Interviewer: The starting design is this nanobody: EVQLVESGGGLVQPGGSLTLSCAASGFSIRNYLLAWYRQAPGKKRELVAYILPDGLDYYMKSVKGRFTISRDNAKNSVYLQMNSLRAEDTAVYYCAAYGGAIASAYWGQGTLVTVSS

Its target is an Odoribacteraceae N-acetylmuramoyl-L-alanine amidase: MDILNHRLVDCEAVHLTCSKNTRPLAPPDTIVLHYTAGSNGLASAHYLTRPDVTASAHYLTRPDVTASAHLVIDRKGDIIQLVPFNVEAWHAGKSFHLGRINLNRYSIGIELDNLGKLRREGERFIAECGKDVQPSDVFVDEANGQPTYWHRYTDEQLKTVVLVCLLLMDRYPIRYLLRHSDITPRKIDPGPAFPPELLELNR

This is the structural model for those sequences.
Amino acid sequence: MDILNHRLVDCEAVHLTCSKNTRPLAPPDTIVLHYTAGSNGLASAHYLTRPDVTASAHYLTRPDVTASAHLVIDRKGDIIQLVPFNVEAWHAGKSFHLGRINLNRYSIGIELDNLGKLRREGERFIAECGKDVQPSDVFVDEANGQPTYWHRYTDEQLKTVVLVCLLLMDRYPIRYLLRHSDITPRKIDPGPAFPPELLELNR
Amino acid sequence: EVQLVESGGGLVQPGGSLTLSCAASGFSIRNYLLAWYRQAPGKKRELVAYILPDGLDYYMKSVKGRFTISRDNAKNSVYLQMNSLRAEDTAVYYCAAYGGAIASAYWGQGTLVTVSS
């Protein structure tokens, strides 16, 4: 895996052009991690017409959508690149980190395909979009006394996101790897199912 | 003072094996992502393999099945077992450790591996 002209090369990444994003991005110093359910809502599942493209990637490329990301990593660990790393993507929203606002101007946005927080109804675990999640795919967080339920990440997704982060850190002046929830307090992604050892947990 | 020190490099024939070691001092590797990189003459540095604190590992395509990364938290060390070595594996190999801020890495000075008849 390599980067040429701010695009992933020497890998099986799919390039899906997101022509709405045109503002130059200065060499980024931050990577922000998201899950797809937390940033673009459930509407993305309703607009899919192509079974060979992930819901989130297809939705994020629409001209009428005011959100985007640089990368989407599906549950197989396959990469879809939407925006070159020298172009600003619209992933951070209203955000704040270390005296800076609008983190889109400083950062690479990576979306992990994940259904996010789940509600429990008897023996069923249900995503906000209404999909059932198998119990084997449920992460239970007990940190706050009451259990909360989350869609787990696959090993393939975790391997791929770490690989991409290491490559970005080797090629760009990356200083921070952050959760969306770290820069936007009203956001909960990527959530407790994302391994804490990959993040700055006490910041 | 933080240090990573690589050892075990040398000259080896094609099809041979080497074990690279990286000893950490001044910090505990327990919660670190550990990686091996290599740089061949005139080429960019490339990721060879990494291993997470929980043991989840990754290998670049050209070394998968031939190389094995491992960690020993008690010895504060990371290893790269290299088998079925090829001329293309000739490079300086670097150890790296990524802490709680993944963007904050420690690097070793490198060890040379030469694969030649």

How does it sit?

Designer: Binder L33, L47, Y50 and Y98 gather around L166 on a target helix, while CDR3 reaches target R175 and E200. Numbering is sequential along each chain. All structures and binding effects here are computed, not measured.

Interviewer: Suppose we change binder N to G at position 31, which has no steady contact. Is that an upgrade?

Designer: No, more of a wash in predicted binding. Glycine finds no partner either, and the start remains the current lead.

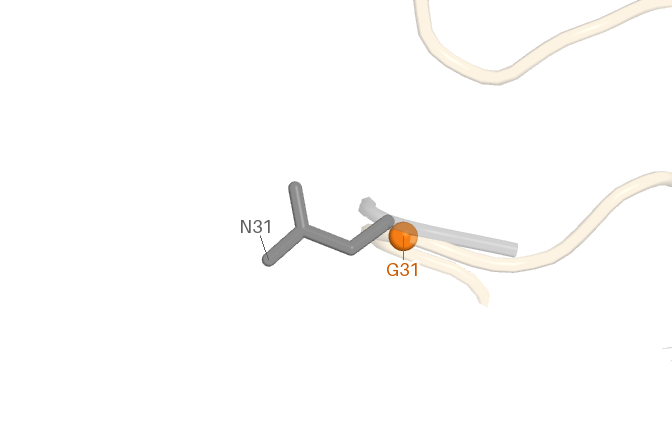
N to G at position 31, with no target residue near enough to draw; close-ups show old side chains gray, new ones orange and target residues blue. The close-ups each come from a single predicted structure, whose polar contacts are dashed; the text follows the consensus of the predictions, so the two can differ.

Interviewer: Would you keep Y to L at position 50 with P to H at 53? Y50 hydrogen-bonds to target K159's backbone and lies against V162, L163 and L166; P53 grazes target E197.

Designer: Drop it; predicted binding suffers. No reliable pose emerges, and either replacement could be responsible.

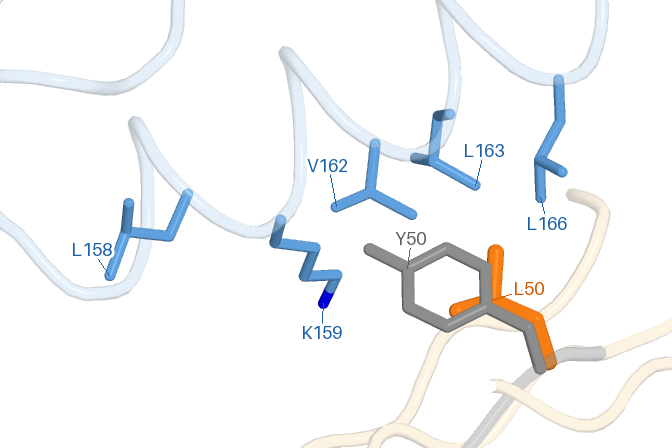
Y to L at position 50, beside target K159, V162, L163 and L166.

Interviewer: Is binding enhanced by D to S at position 54? The aspartate sits near target E197.

Designer: Yes, enhanced in the predictions, making this the current lead. Serine has no steady contact, so the gain probably comes from relieving repulsion between negative charges. Binder K44 also gains a salt bridge with target D2.

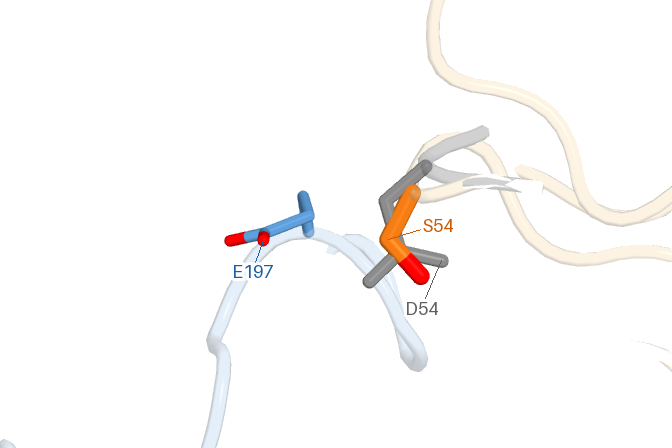
D to S at position 54, near target E197.

Interviewer: Suppose we combine Y to I at position 98 and I to K at 102. Y98 touches target L166 and M169, and I102 target M169 and L177. An upgrade?

Designer: No, a large predicted downgrade, without a dependable pose. Losing the ring, putting charge against nonpolar residues, or both may explain it.

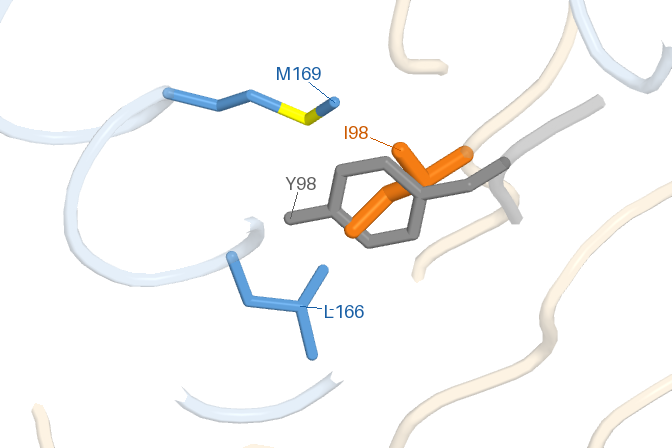
Y to I at position 98, beside target L166 and M169.

Interviewer: Would you keep N to G at position 31 on the current lead, where asparagine brushes target E197 and E200?

Designer: Either way; predicted binding hardly shifts. Glycine loses those glancing contacts, which apparently matter little. N31 stays.

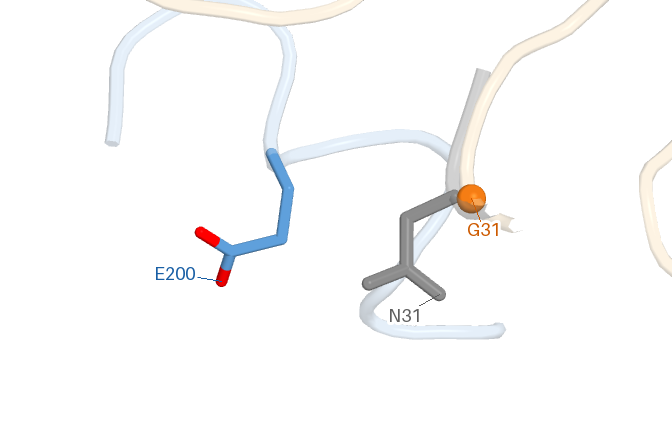
N to G at position 31, near target E200.

Interviewer: Is binding enhanced by Y to L at position 50 alone? Tyrosine still holds target K159, V162, L163 and L166.

Designer: No, predicted binding is greatly diminished, and the pose becomes uncertain. Leucine lacks both the hydroxyl and the broad ring that probably anchor the binder on this helix.

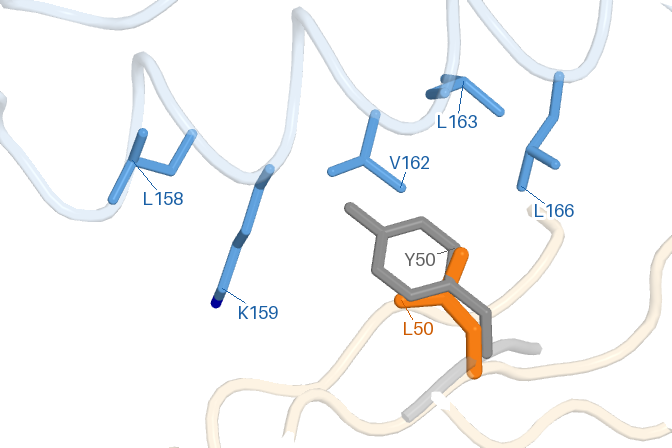
Y to L at position 50, facing target K159, V162, L163 and L166.

Interviewer: Suppose that same tyrosine changes Y to W at position 50, with I to F at 102, which touches target M169 and L177. An upgrade?

Designer: No, a predicted downgrade. W50 meets target K159 and V162 without the hydrogen bond, F102 moves to target Y176, and binder L52 loses target V162. An aromatic ring alone may not suffice at 50, though this step cannot separate the replacements.

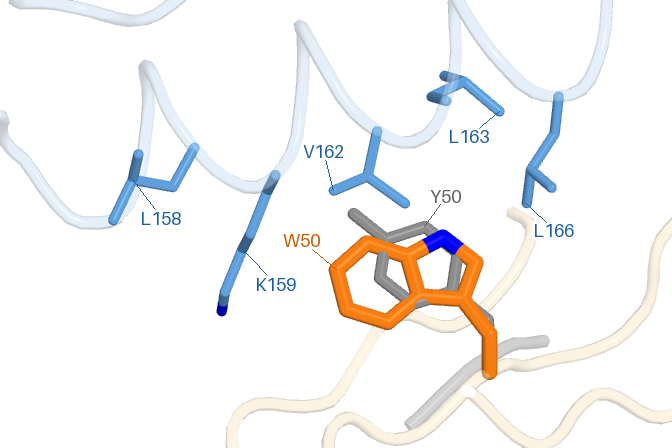
Y to W at position 50, beside target K159, V162, L163 and L166.

Interviewer: Would you keep G to Q at position 99 with G to M at 100? Both glycines skim target E200, and G100 also target L199.

Designer: Keep it; predicted binding improves greatly, and this becomes the current lead. Q99 hydrogen-bonds to target N202's backbone, while M100 nestles among target L166, M169, L177 and L198. Binder A101 gains backbone hydrogen bonds with target L177 and L198, and binder Y32 reaches N202. Binder Y98 and I102 give up target M169, and K44 loses its salt bridge. Filling a hydrophobic pocket and stiffening a flexible loop plausibly both help.

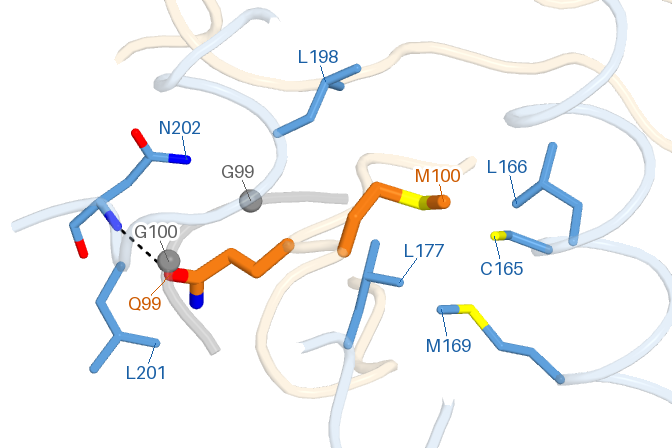
G to Q at position 99 and G to M at 100, with the old binder overlaid on the new pose, near target L166, M169, L177, L198 and N202.

Interviewer: Is binding enhanced by Q to N at position 99 with A to L at 101? Both old residues make those hydrogen bonds, and A101 also touches target L199 and E200.

Designer: No, sharply diminished in the predictions. N99 merely grazes target L201. L101 retains target L177 and L199 but loses the L198 bond, and binder Y32, M100 and I102 each lose a contact. Shorter reach at 99 or crowding at 101 may unseat the loop.

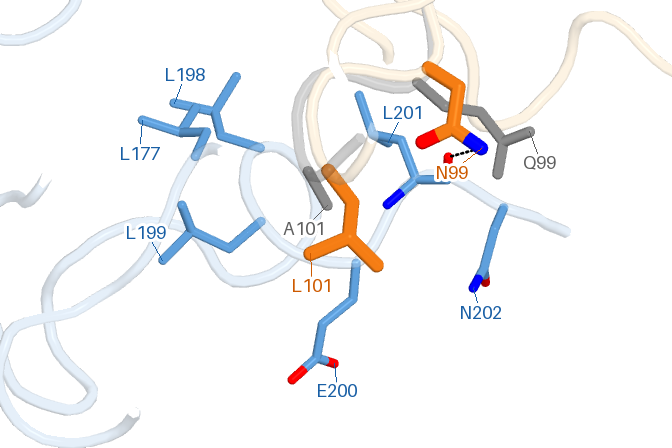
Q to N at position 99 and A to L at 101, near target L177, L198 and N202.

Interviewer: Suppose we pair Y to M at position 58, which touches target L163, with M to T at 100, in the pocket. An upgrade?

Designer: No, a large predicted downgrade. M58 meets target K159. T100 bonds to target E197's backbone and retains only L198 from the pocket, while binder Q99 and A101 each lose a hydrogen bond. Threonine is probably too short and polar, although M58 may contribute.

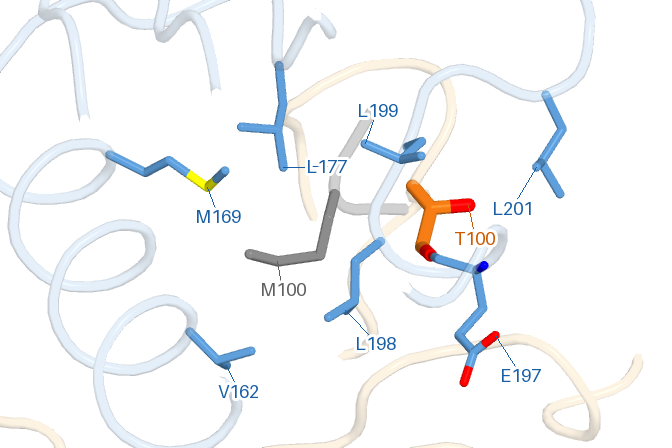
M to T at position 100, near target M169, L177, E197 and L198.

Interviewer: Would you keep L to R at position 56 with Y to F at 58? L56 rests against target D155, L158 and K159, and Y58 against target L163.

Designer: Drop it; predicted binding suffers. R56 forms a salt bridge with target D155 but leaves L158, and F58 touches target K159 and L163. Binder M100 and A101 lose target L198, so the bridge may not repay the disrupted packing.

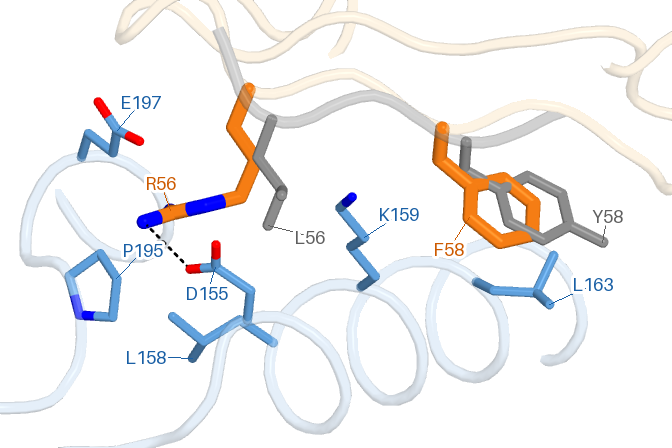
L to R at position 56 and Y to F at 58, beside target D155, K159 and L163.

Interviewer: Is binding enhanced by L to I at position 56, against that same trio of target residues?

Designer: No, essentially unaltered in the predictions. Isoleucine retains target D155 and K159, and its similar nonpolar bulk seems sufficient. L56 stays.

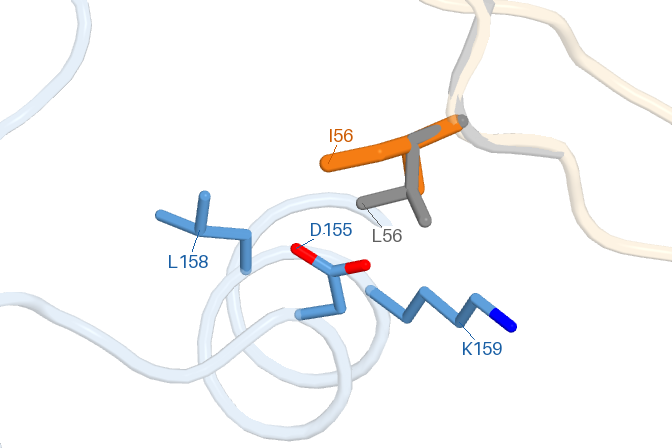
L to I at position 56, beside target D155, L158 and K159.

Interviewer: Suppose the replacement against that trio is L to D at position 56. An upgrade?

Designer: No, a predicted downgrade. Aspartate makes no lasting contact, probably because it offers little nonpolar surface and is repelled by target D155.

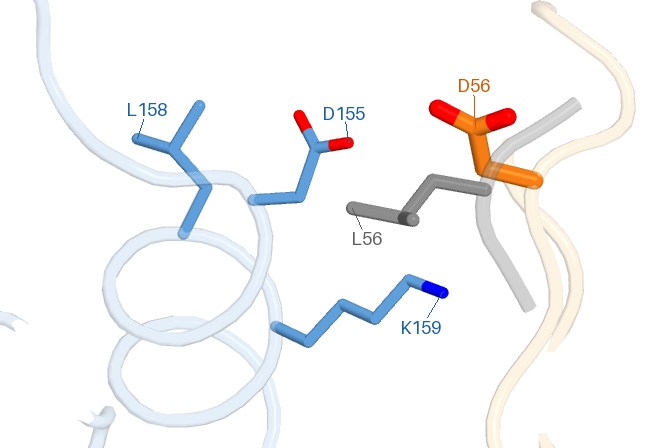
L to D at position 56, near target D155, L158 and K159.

Interviewer: Would you keep Y to H at position 32, where tyrosine leans on target N202?

Designer: Either way; predicted binding holds about level. Histidine preserves the contact, suggesting a smaller ring serves. Y32 stays.

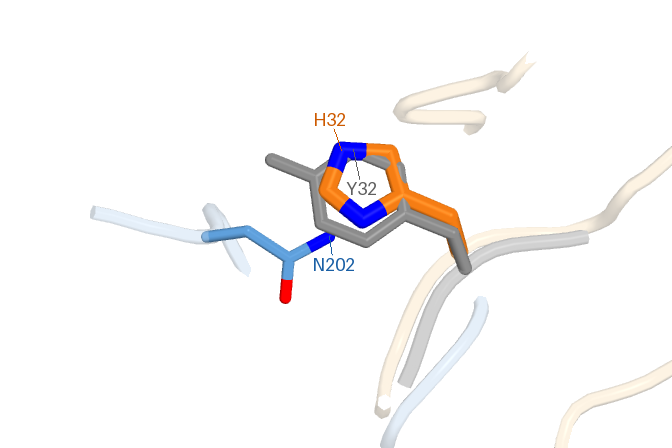
Y to H at position 32, beside target N202.

Interviewer: Is binding enhanced by M to S at position 100? Methionine touches target L166, M169, L177 and L198.

Designer: No, predicted binding is greatly diminished. The pose shifts, with serine touching target L199 and bonding to E200's backbone. The loop's bonds to target L177 and N202 disappear. This step isolates methionine, suggesting that filling the pocket also positions its neighbors.

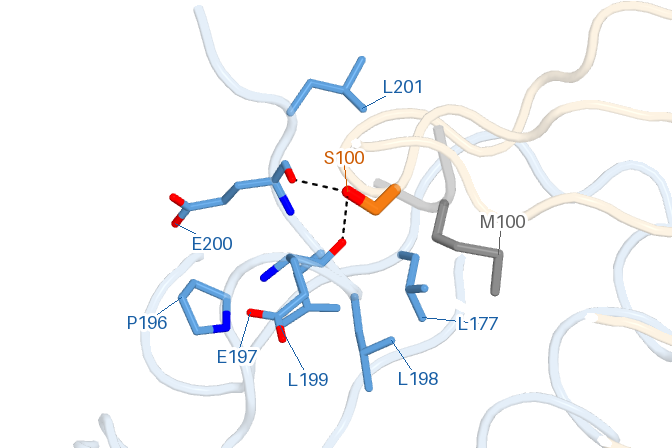
M to S at position 100, near target L177, L198, L199 and E200.

Interviewer: Suppose we combine Y to F at position 32 and L to I at 33, which touch target N202 and L166 respectively. An upgrade?

Designer: No, a predicted wash, so the current lead stands. F32 retains target N202, and I33 meets target V162 and L198, perhaps compensating as binder M100 and A101 lose L198.

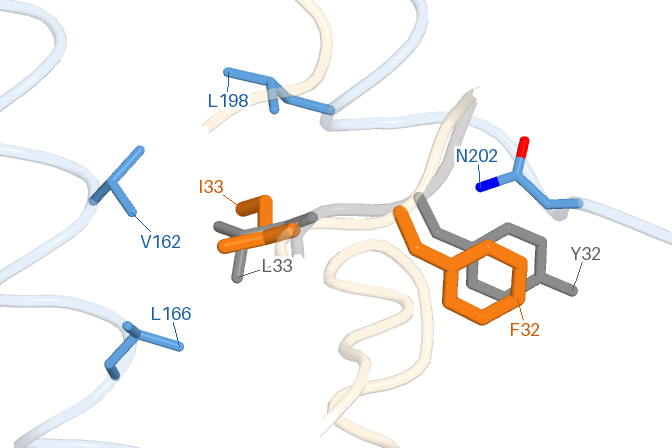
Y to F at position 32 and L to I at 33, near target V162, L166, L198 and N202.

Interviewer: Which design ranks best overall?

Designer: The one carrying D to S at position 54, G to Q at 99 and G to M at 100, predicted to bind far better than the start: EVQLVESGGGLVQPGGSLTLSCAASGFSIRNYLLAWYRQAPGKKRELVAYILPSGLDYYMKSVKGRFTISRDNAKNSVYLQMNSLRAEDTAVYYCAAYQMAIASAYWGQGTLVTVSS

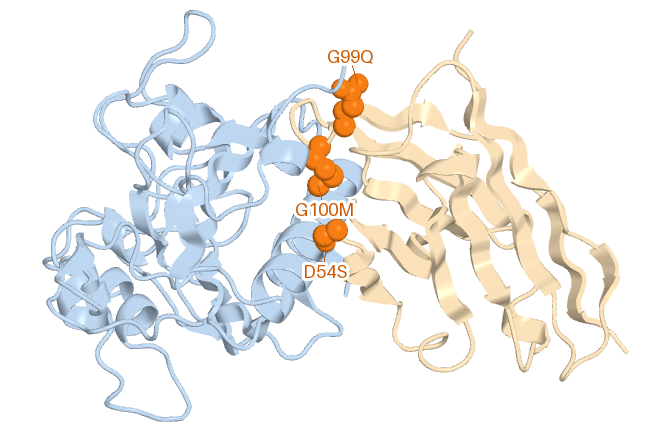
The final complex, target pale blue and binder pale orange, with changed side chains as orange spheres.

Interviewer: What does this target want from a binder?

Designer: The predictions favor two anchors: tyrosine at 50, packing and hydrogen-bonding along the target helix, and a long hydrophobic side chain, methionine, at 100. They also favor leucine or isoleucine at 56 and neutral serine at 54. Binder Y98, Q99, A101 and I102 look worth retaining, though that evidence comes from paired replacements. Position 31 tolerates glycine, and 32 accepts several rings. The predictions argue against negative charge at 54 or 56, short polar residues at 100, and changes that pull CDR3 away from target L177's backbone.